Side-chain edits in a minibinder against a bacterial DUF4911 domain-containing protein

The starting design was a 67-residue minibinder that laid two helices and their neighbouring loops against a largely helical face of a bacterial DUF4911 domain-containing protein.

Target sequence: MRAHCRYYRVDRRQIAFLRFILEAYDGLAMVETLDPQRGTVAVHIARGCLEDVGGILTDLRKTIHMEPSKAIDIGKLQVT

Starting binder sequence: QKYNLLKAKRVTRAAMRLLNAAKNGRKFGDIDYDPKITLRLFVIILSSFDDPNAKAAVAEIEEFLAQ

Folding the sequences together gives this model.
């Protein structure tokens, strides 16, 4: 059974903040930096924690610049 | 809102880990820039909590930032 994955673009100075916040919720989520220069991160959410982590991220967007992104944004013009 | 999923205890722990690292000159992964920027962000969020541990953390962070 797979964990959930959500993608965001954030200011690279705020990647550390996002990581510190989510790691404070032991085992709910982890942050993978996909592109440190562009601020692209993957948030890996433990199975069953999607609602809780989603709420945390919604709270954080009140304070930091987080734009939801898709893994396929690099291929969003990808035609079939 | 009767429910805030950002919890004072968790945010306080995270902020103090960064403060201690900054005092010792240590880096965390992608904190290649001045950690004081991240600490100021923690002050904003911690100040929103009505929690004595969060307020104590803000005081320690602001003392460090004033240097």
């Amino acid at each position: 059974m797979r964990a959930h994955c959500r993608y965001y673009r954030v200011d690279r100075r705020q990647i550390a903040f996002l990581r510190f916040i989510l790691e404070a919720y032991d085992g709910l989520a982890m942050v993978e930096t996909l592109d440190p220069q562009r601020g692209t991160v993957a948030v890996h959410i433990a199975r069953g924690c999607l609602e809780d982590v989603g709420g945390i991220l919604t709270d954080l967007r009140k304070t930091i610049h987080m734009e939801p992104s898709k893994a396929i944004d690099i291929g969003k013009l990808q035609v079939t | 809102q009767k429910y805030n999923l950002l919890k004072a205890k968790r945010v306080t722990r995270a902020a103090m880990r960064l403060l201690n690292a900054a005092k010792n000159g240590r880096k965390f992964g992608d904190i290649d820039y001045d950690p004081k920027i991240t600490l100021r962000l923690f002050v904003i969020i911690l100040s929103s909590f009505d929690d004595p541990n969060a307020k104590a953390a803000v005081a320690e962070i602001e003392e460090f930032l004033a240097q």

Binder V11, A14 and L18 in helix 1, F28 in a loop, and T38, L41, F42 and I45 in helix 2 covered a hydrophobic patch around target F17, F20 and I21. The backbone of binder loop residues L5 to K7 hydrogen-bonded to target Y25 and D59, while salt bridges reached target R19, E23 and D26. All structures and outcomes here were computed, and none was confirmed by experiment.

Each step edited the current lead, meaning the best design so far.

1. The A14F variant was predicted to bind more weakly than the starting design. In helix 1, A14 had rested against target F20, and with phenylalanine there the binder could not be placed reliably. A rigid ring may have been hard to fit so close to the target helix.

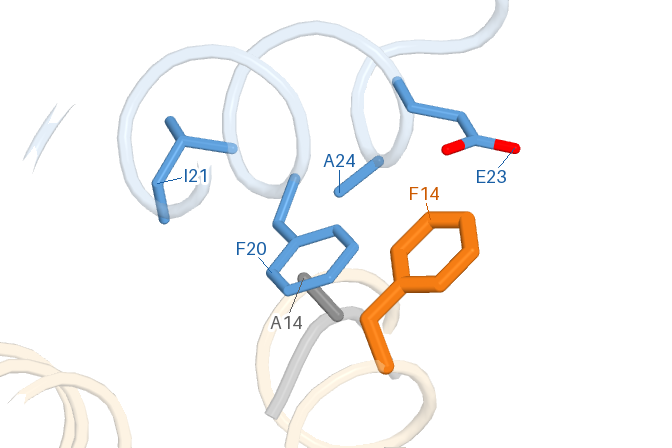
A14F beside target F20, I21, E23 and A24, with the old side chain gray, the new one orange and target residues blue. These views use one predicted model apiece and draw its polar contacts as dashes; some don't hold up in repeat predictions, and the text doesn't count them.

2. In the model, T38E seemed to bind less strongly than the current lead. T38 in helix 2 had touched target F17, but the variant's position was uncertain. A carboxylate next to that ring would probably lose water without gaining a partner.

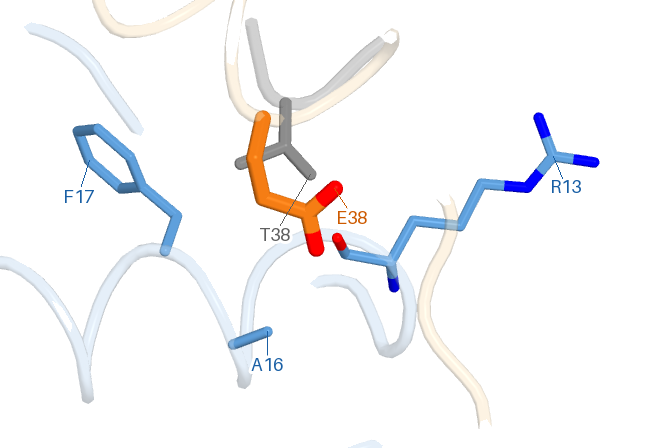
T38E near target R13, A16 and F17.

3. The Y33E and F42Y variant, set against the current lead, was a far weaker predicted binder and had no dependable pose. Loop residue Y33 had made no steady contact, whereas F42 in helix 2 had met target F17, F20 and I21. Burying a hydroxyl there was a plausible cost, although the two edits were not separated.

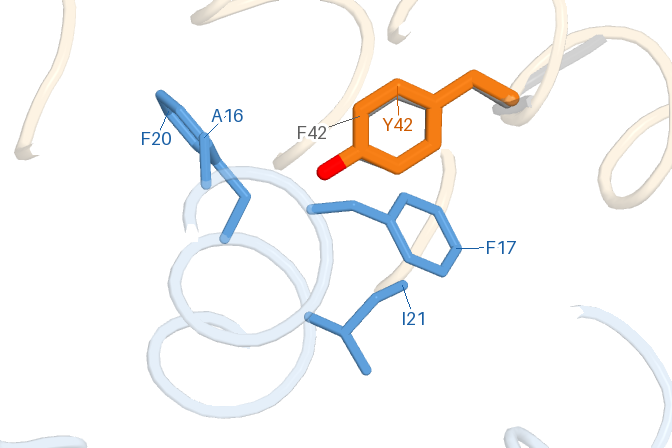
F42Y, with the variant laid onto the earlier pose, among target A16, F17, F20 and I21.

4. R13W with R17G was expected to weaken binding. These helix 1 arginines had formed salt bridges with target D26 and E23, respectively, and the variant found no clear placement. Losing both charges may have mattered, as may glycine's tendency to loosen a helix.

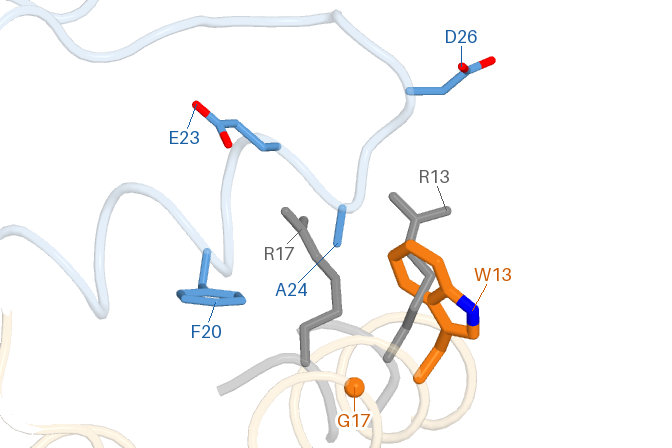
R13W and R17G opposite target F20, E23, A24 and D26.

5. L41K appeared to lower the computed affinity. From helix 2, L41 had packed against target Q14, F17 and I64. The lysine's contacts could not be established, but its charge presumably suited this mostly nonpolar site poorly.

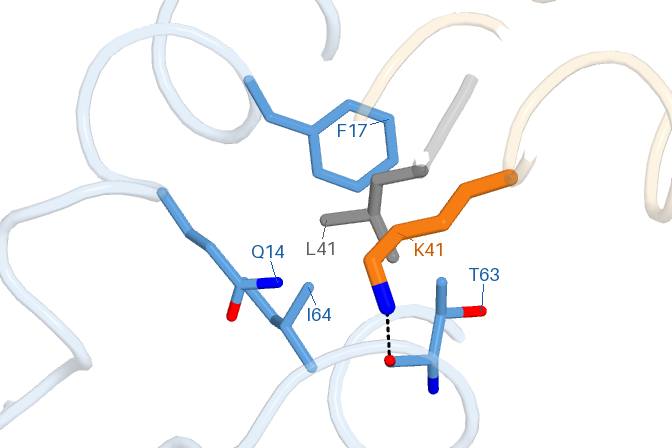
L41K beside target Q14, F17, T63 and I64.

6. The I45V variant was a stronger predicted binder and became the current lead. Valine kept this helix 2 position's contacts with target F17 and T63. Elsewhere, binder I44 reached target T63 and binder F42 lost touch with target I21, so the shorter side chain may have let the helix settle differently.

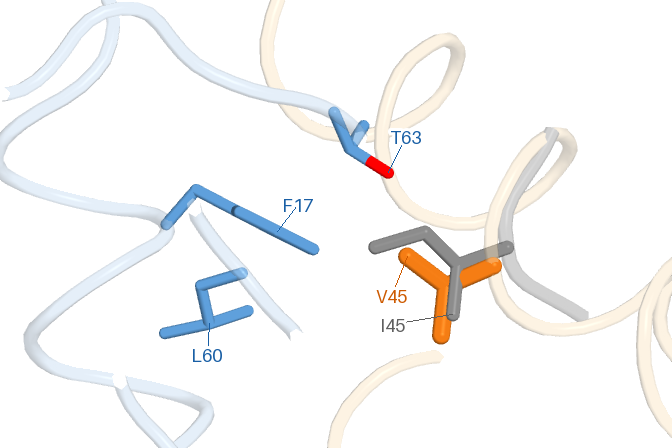
I45V facing target F17, L60 and T63.

7. F42E was expected to bind far more weakly than the current lead. F42 had lain against target F17 and F20, and no trustworthy arrangement emerged with glutamate. The likely penalty was twofold: aromatic packing was removed, and a charge faced the hydrophobic patch.

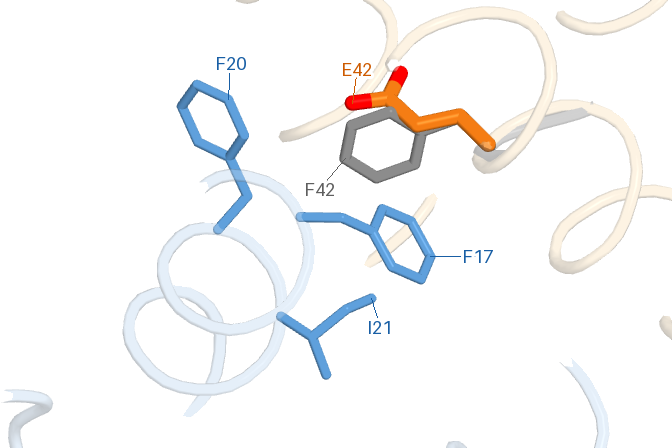
F42E, with the variant superposed on the earlier pose, near target F17, F20 and I21.

8. With L6K and T38L, modelled binding seemed much weaker, and the pose became uncertain. Loop residue L6 had contacted target I21, D59 and L60, with a backbone hydrogen bond to that aspartate, while T38 had met target F17. Lysine among nonpolar neighbours could account for the loss, but so could added bulk at position 38.

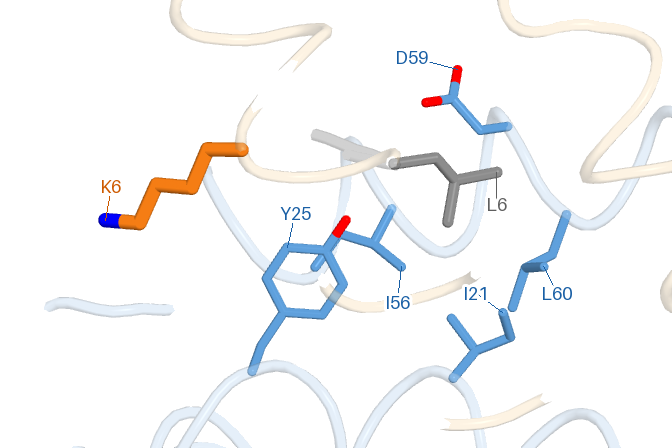
L6K, with the variant laid onto the earlier pose, among target I21, Y25, I56, D59 and L60.

9. The K7N variant, set against the current lead, was an equivalent predicted binder and was not kept. Loop residue K7 had made a backbone hydrogen bond to target Y25, which asparagine only grazed. Gains elsewhere may have compensated, as binder D30 formed a salt bridge with target R19 and binder F42 regained target I21.

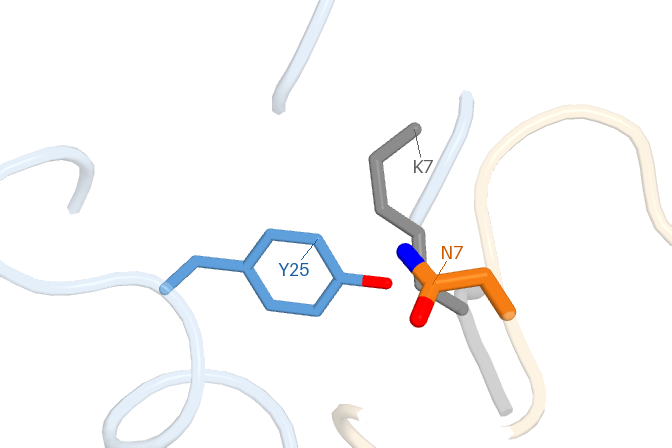
K7N next to target Y25.

10. L5G with A14M was predicted to strengthen binding, and both edits were carried forward. In the loop, glycine kept the backbone hydrogen bond to target D59 but gave up another to target Y25, along with leucine's packing on target D52 and I56. Where A14 had been merely brushing target F20 and A24, methionine packed against both and against target E23. Its flexible chain may have fitted where phenylalanine's ring had not, though neither edit could be credited alone.

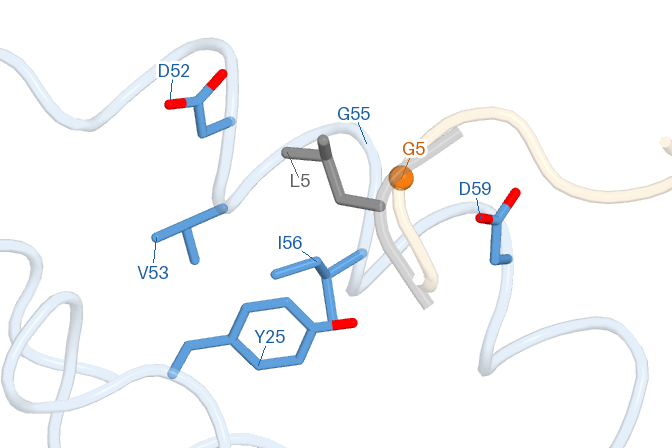
L5G near target Y25, D52, I56 and D59.

11. The L18V and F42D variant seemed, in the model, to bind less strongly than the current lead, and it adopted a different pose. L18 had rested on target F20, whereas valine scarcely reached target I21. Aspartate hydrogen-bonded to target Y25 in place of F42's contacts with target F17, F20 and I21. One polar bond was probably a poor exchange for so much hydrophobic packing.

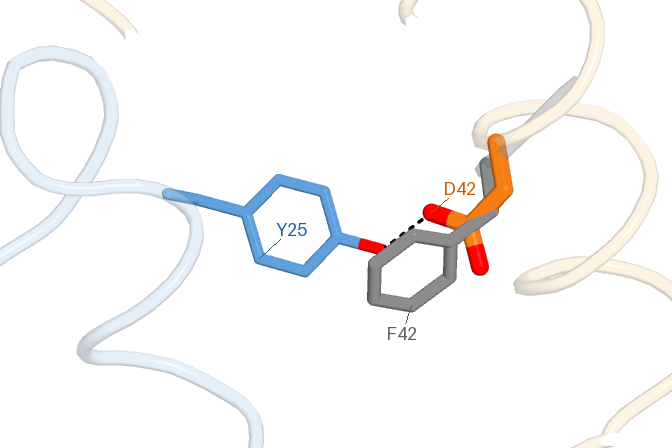
F42D and target Y25, with the old binder laid onto the new pose.

12. R10V with L41M matched the current lead in predicted affinity, and the lead stood. In helix 1, valine retained R10's packing on target A24 and Y25 but lost its hydrogen bond to the target A24 backbone and its salt bridge with target D26. Methionine reproduced L41's contacts with target Q14, F17 and I64. Preserving the packing at both sites appeared sufficient.

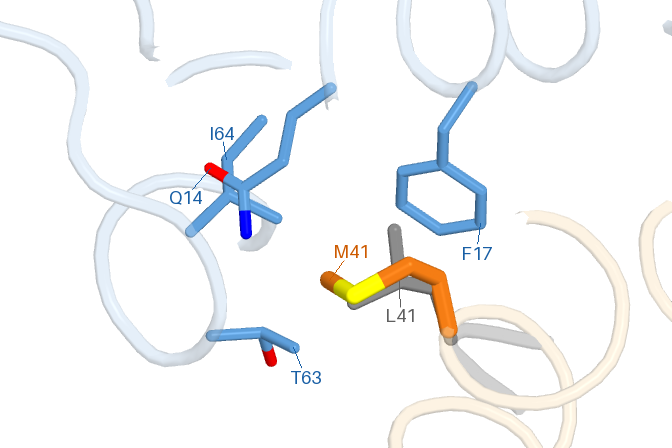
L41M beside target Q14, F17, T63 and I64.

13. The K7Y and Y33R variant was expected to bind far more weakly, and it could not be positioned with confidence. K7 had packed and hydrogen-bonded against target Y25, and in this lead Y33 lay on target A16 and F20. Arginine may have disrupted that nonpolar contact, or tyrosine may have crowded position 7.

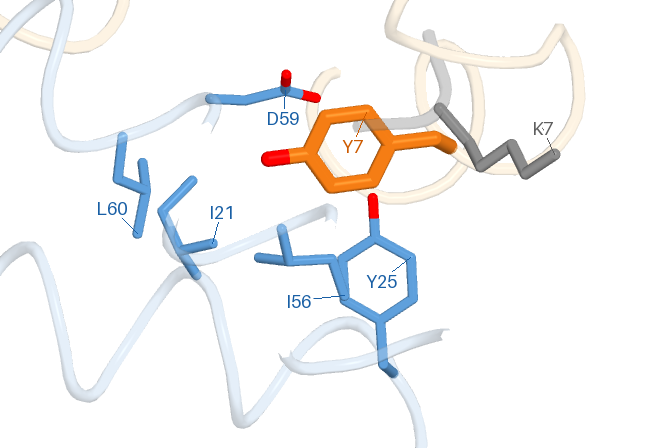
K7Y, with the variant superposed on the earlier pose, near target I21, Y25, I56, D59 and L60.

14. V11K appeared to reduce computed binding sharply, leaving no reliable pose. V11 in helix 1 had sat against target I21. A long, charged side chain probably found neither room nor water in that part of the interface.

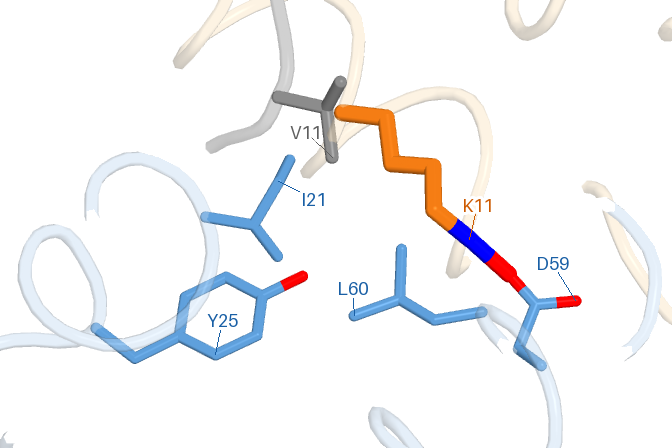
V11K facing target I21, Y25, D59 and L60.

15. The F28L variant, compared with the current lead, was a stronger predicted binder and replaced it. Both side chains reached from the loop to target F20, and in the variant binder R17 recovered its salt bridge with target E23. The smaller leucine may have eased the fit around that ring, although its own contacts did not explain the gain.

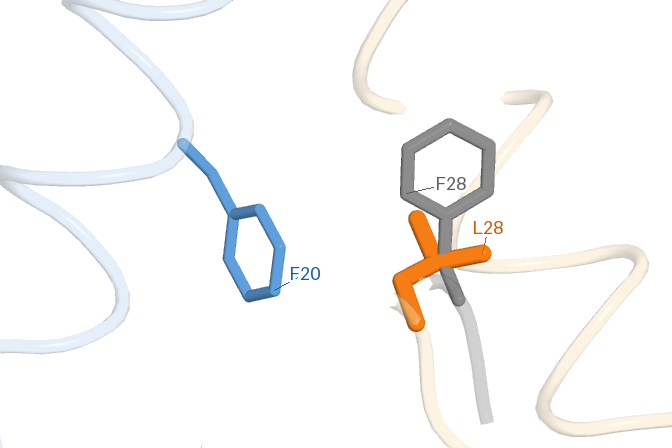
F28L next to target F20.

16. K7L was predicted to bind more weakly than the current lead. Leucine still touched target Y25, but the backbone hydrogen bond disappeared. Since K7N had shed that bond without a net penalty, losses elsewhere seemed a likelier cause: binder R10 parted from target D26, binder T38 from target F20, and binder V45 from target F17.

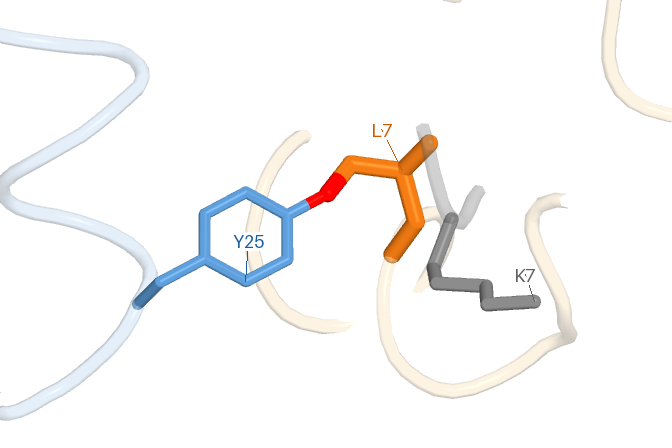
K7L beside target Y25.

17. In the model, L6Y seemed to bind more strongly than the current lead, and it was retained. Tyrosine preserved leucine's packing on target I21, D59 and L60 and the backbone hydrogen bond to target D59. It added contact with target I56 and hydrogen bonds to target T63 and the target L60 backbone. The ring apparently filled the site while its hydroxyl found partners, outweighing the contacts lost by binder I44 and V45.

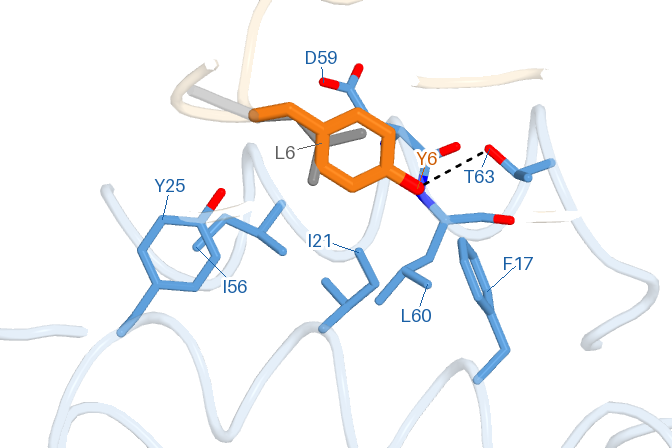
L6Y among target I21, I56, D59, L60 and T63.

18. The I31H variant, set against the current lead, was an equivalent predicted binder and was not adopted. Loop residue I31 had only skimmed target A16, R19 and F20. Histidine packed against target R19, and binder V45 regained target F17, but this seemingly peripheral position made little difference.

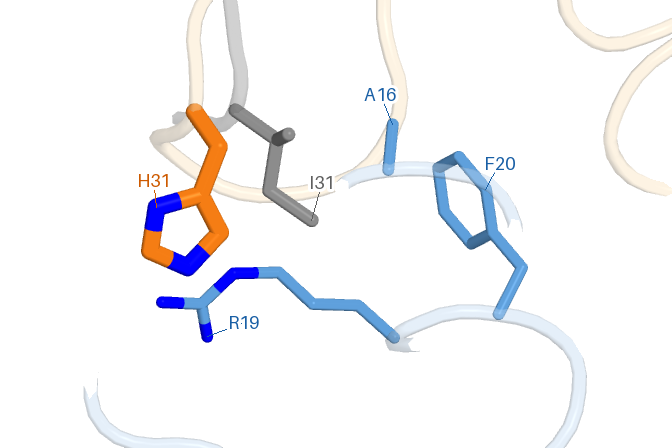
I31H near target A16, R19 and F20.

The best design was the lead from step 17, carrying L5G, L6Y, A14M, F28L and I45V. It was predicted to bind far more strongly than the start, with a confidently modelled interface.

Final binder sequence: QKYNGYKAKRVTRMAMRLLNAAKNGRKLGDIDYDPKITLRLFVIVLSSFDDPNAKAAVAEIEEFLAQ

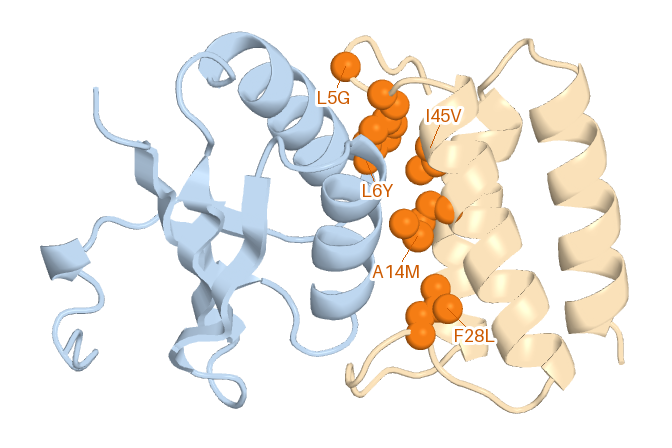
The final complex, with the target pale blue, the binder pale orange and side chains that differ from the start as orange spheres.

Overall, the predictions favored a close nonpolar cover over target F17, F20 and I21, supplied by binder V11, L18, Y33, T38, L41 and F42, with methionine apparently tolerated at position 41. Fit seemed to matter more than bulk: the smaller leucine at 28 and valine at 45 were preferred, and position 14 accepted methionine, introduced alongside G5, but not phenylalanine. They also favored a binder loop whose backbone bonded to target Y25, D59 and K62, with a tyrosine at position 6 that both packed and hydrogen-bonded. Arginines facing target E23 and D26 appeared useful, though binder R10 seemed replaceable. The edits to avoid were those that put charge against the hydrophobic patch, at binder positions 38 and 41 and especially at 11 and 42.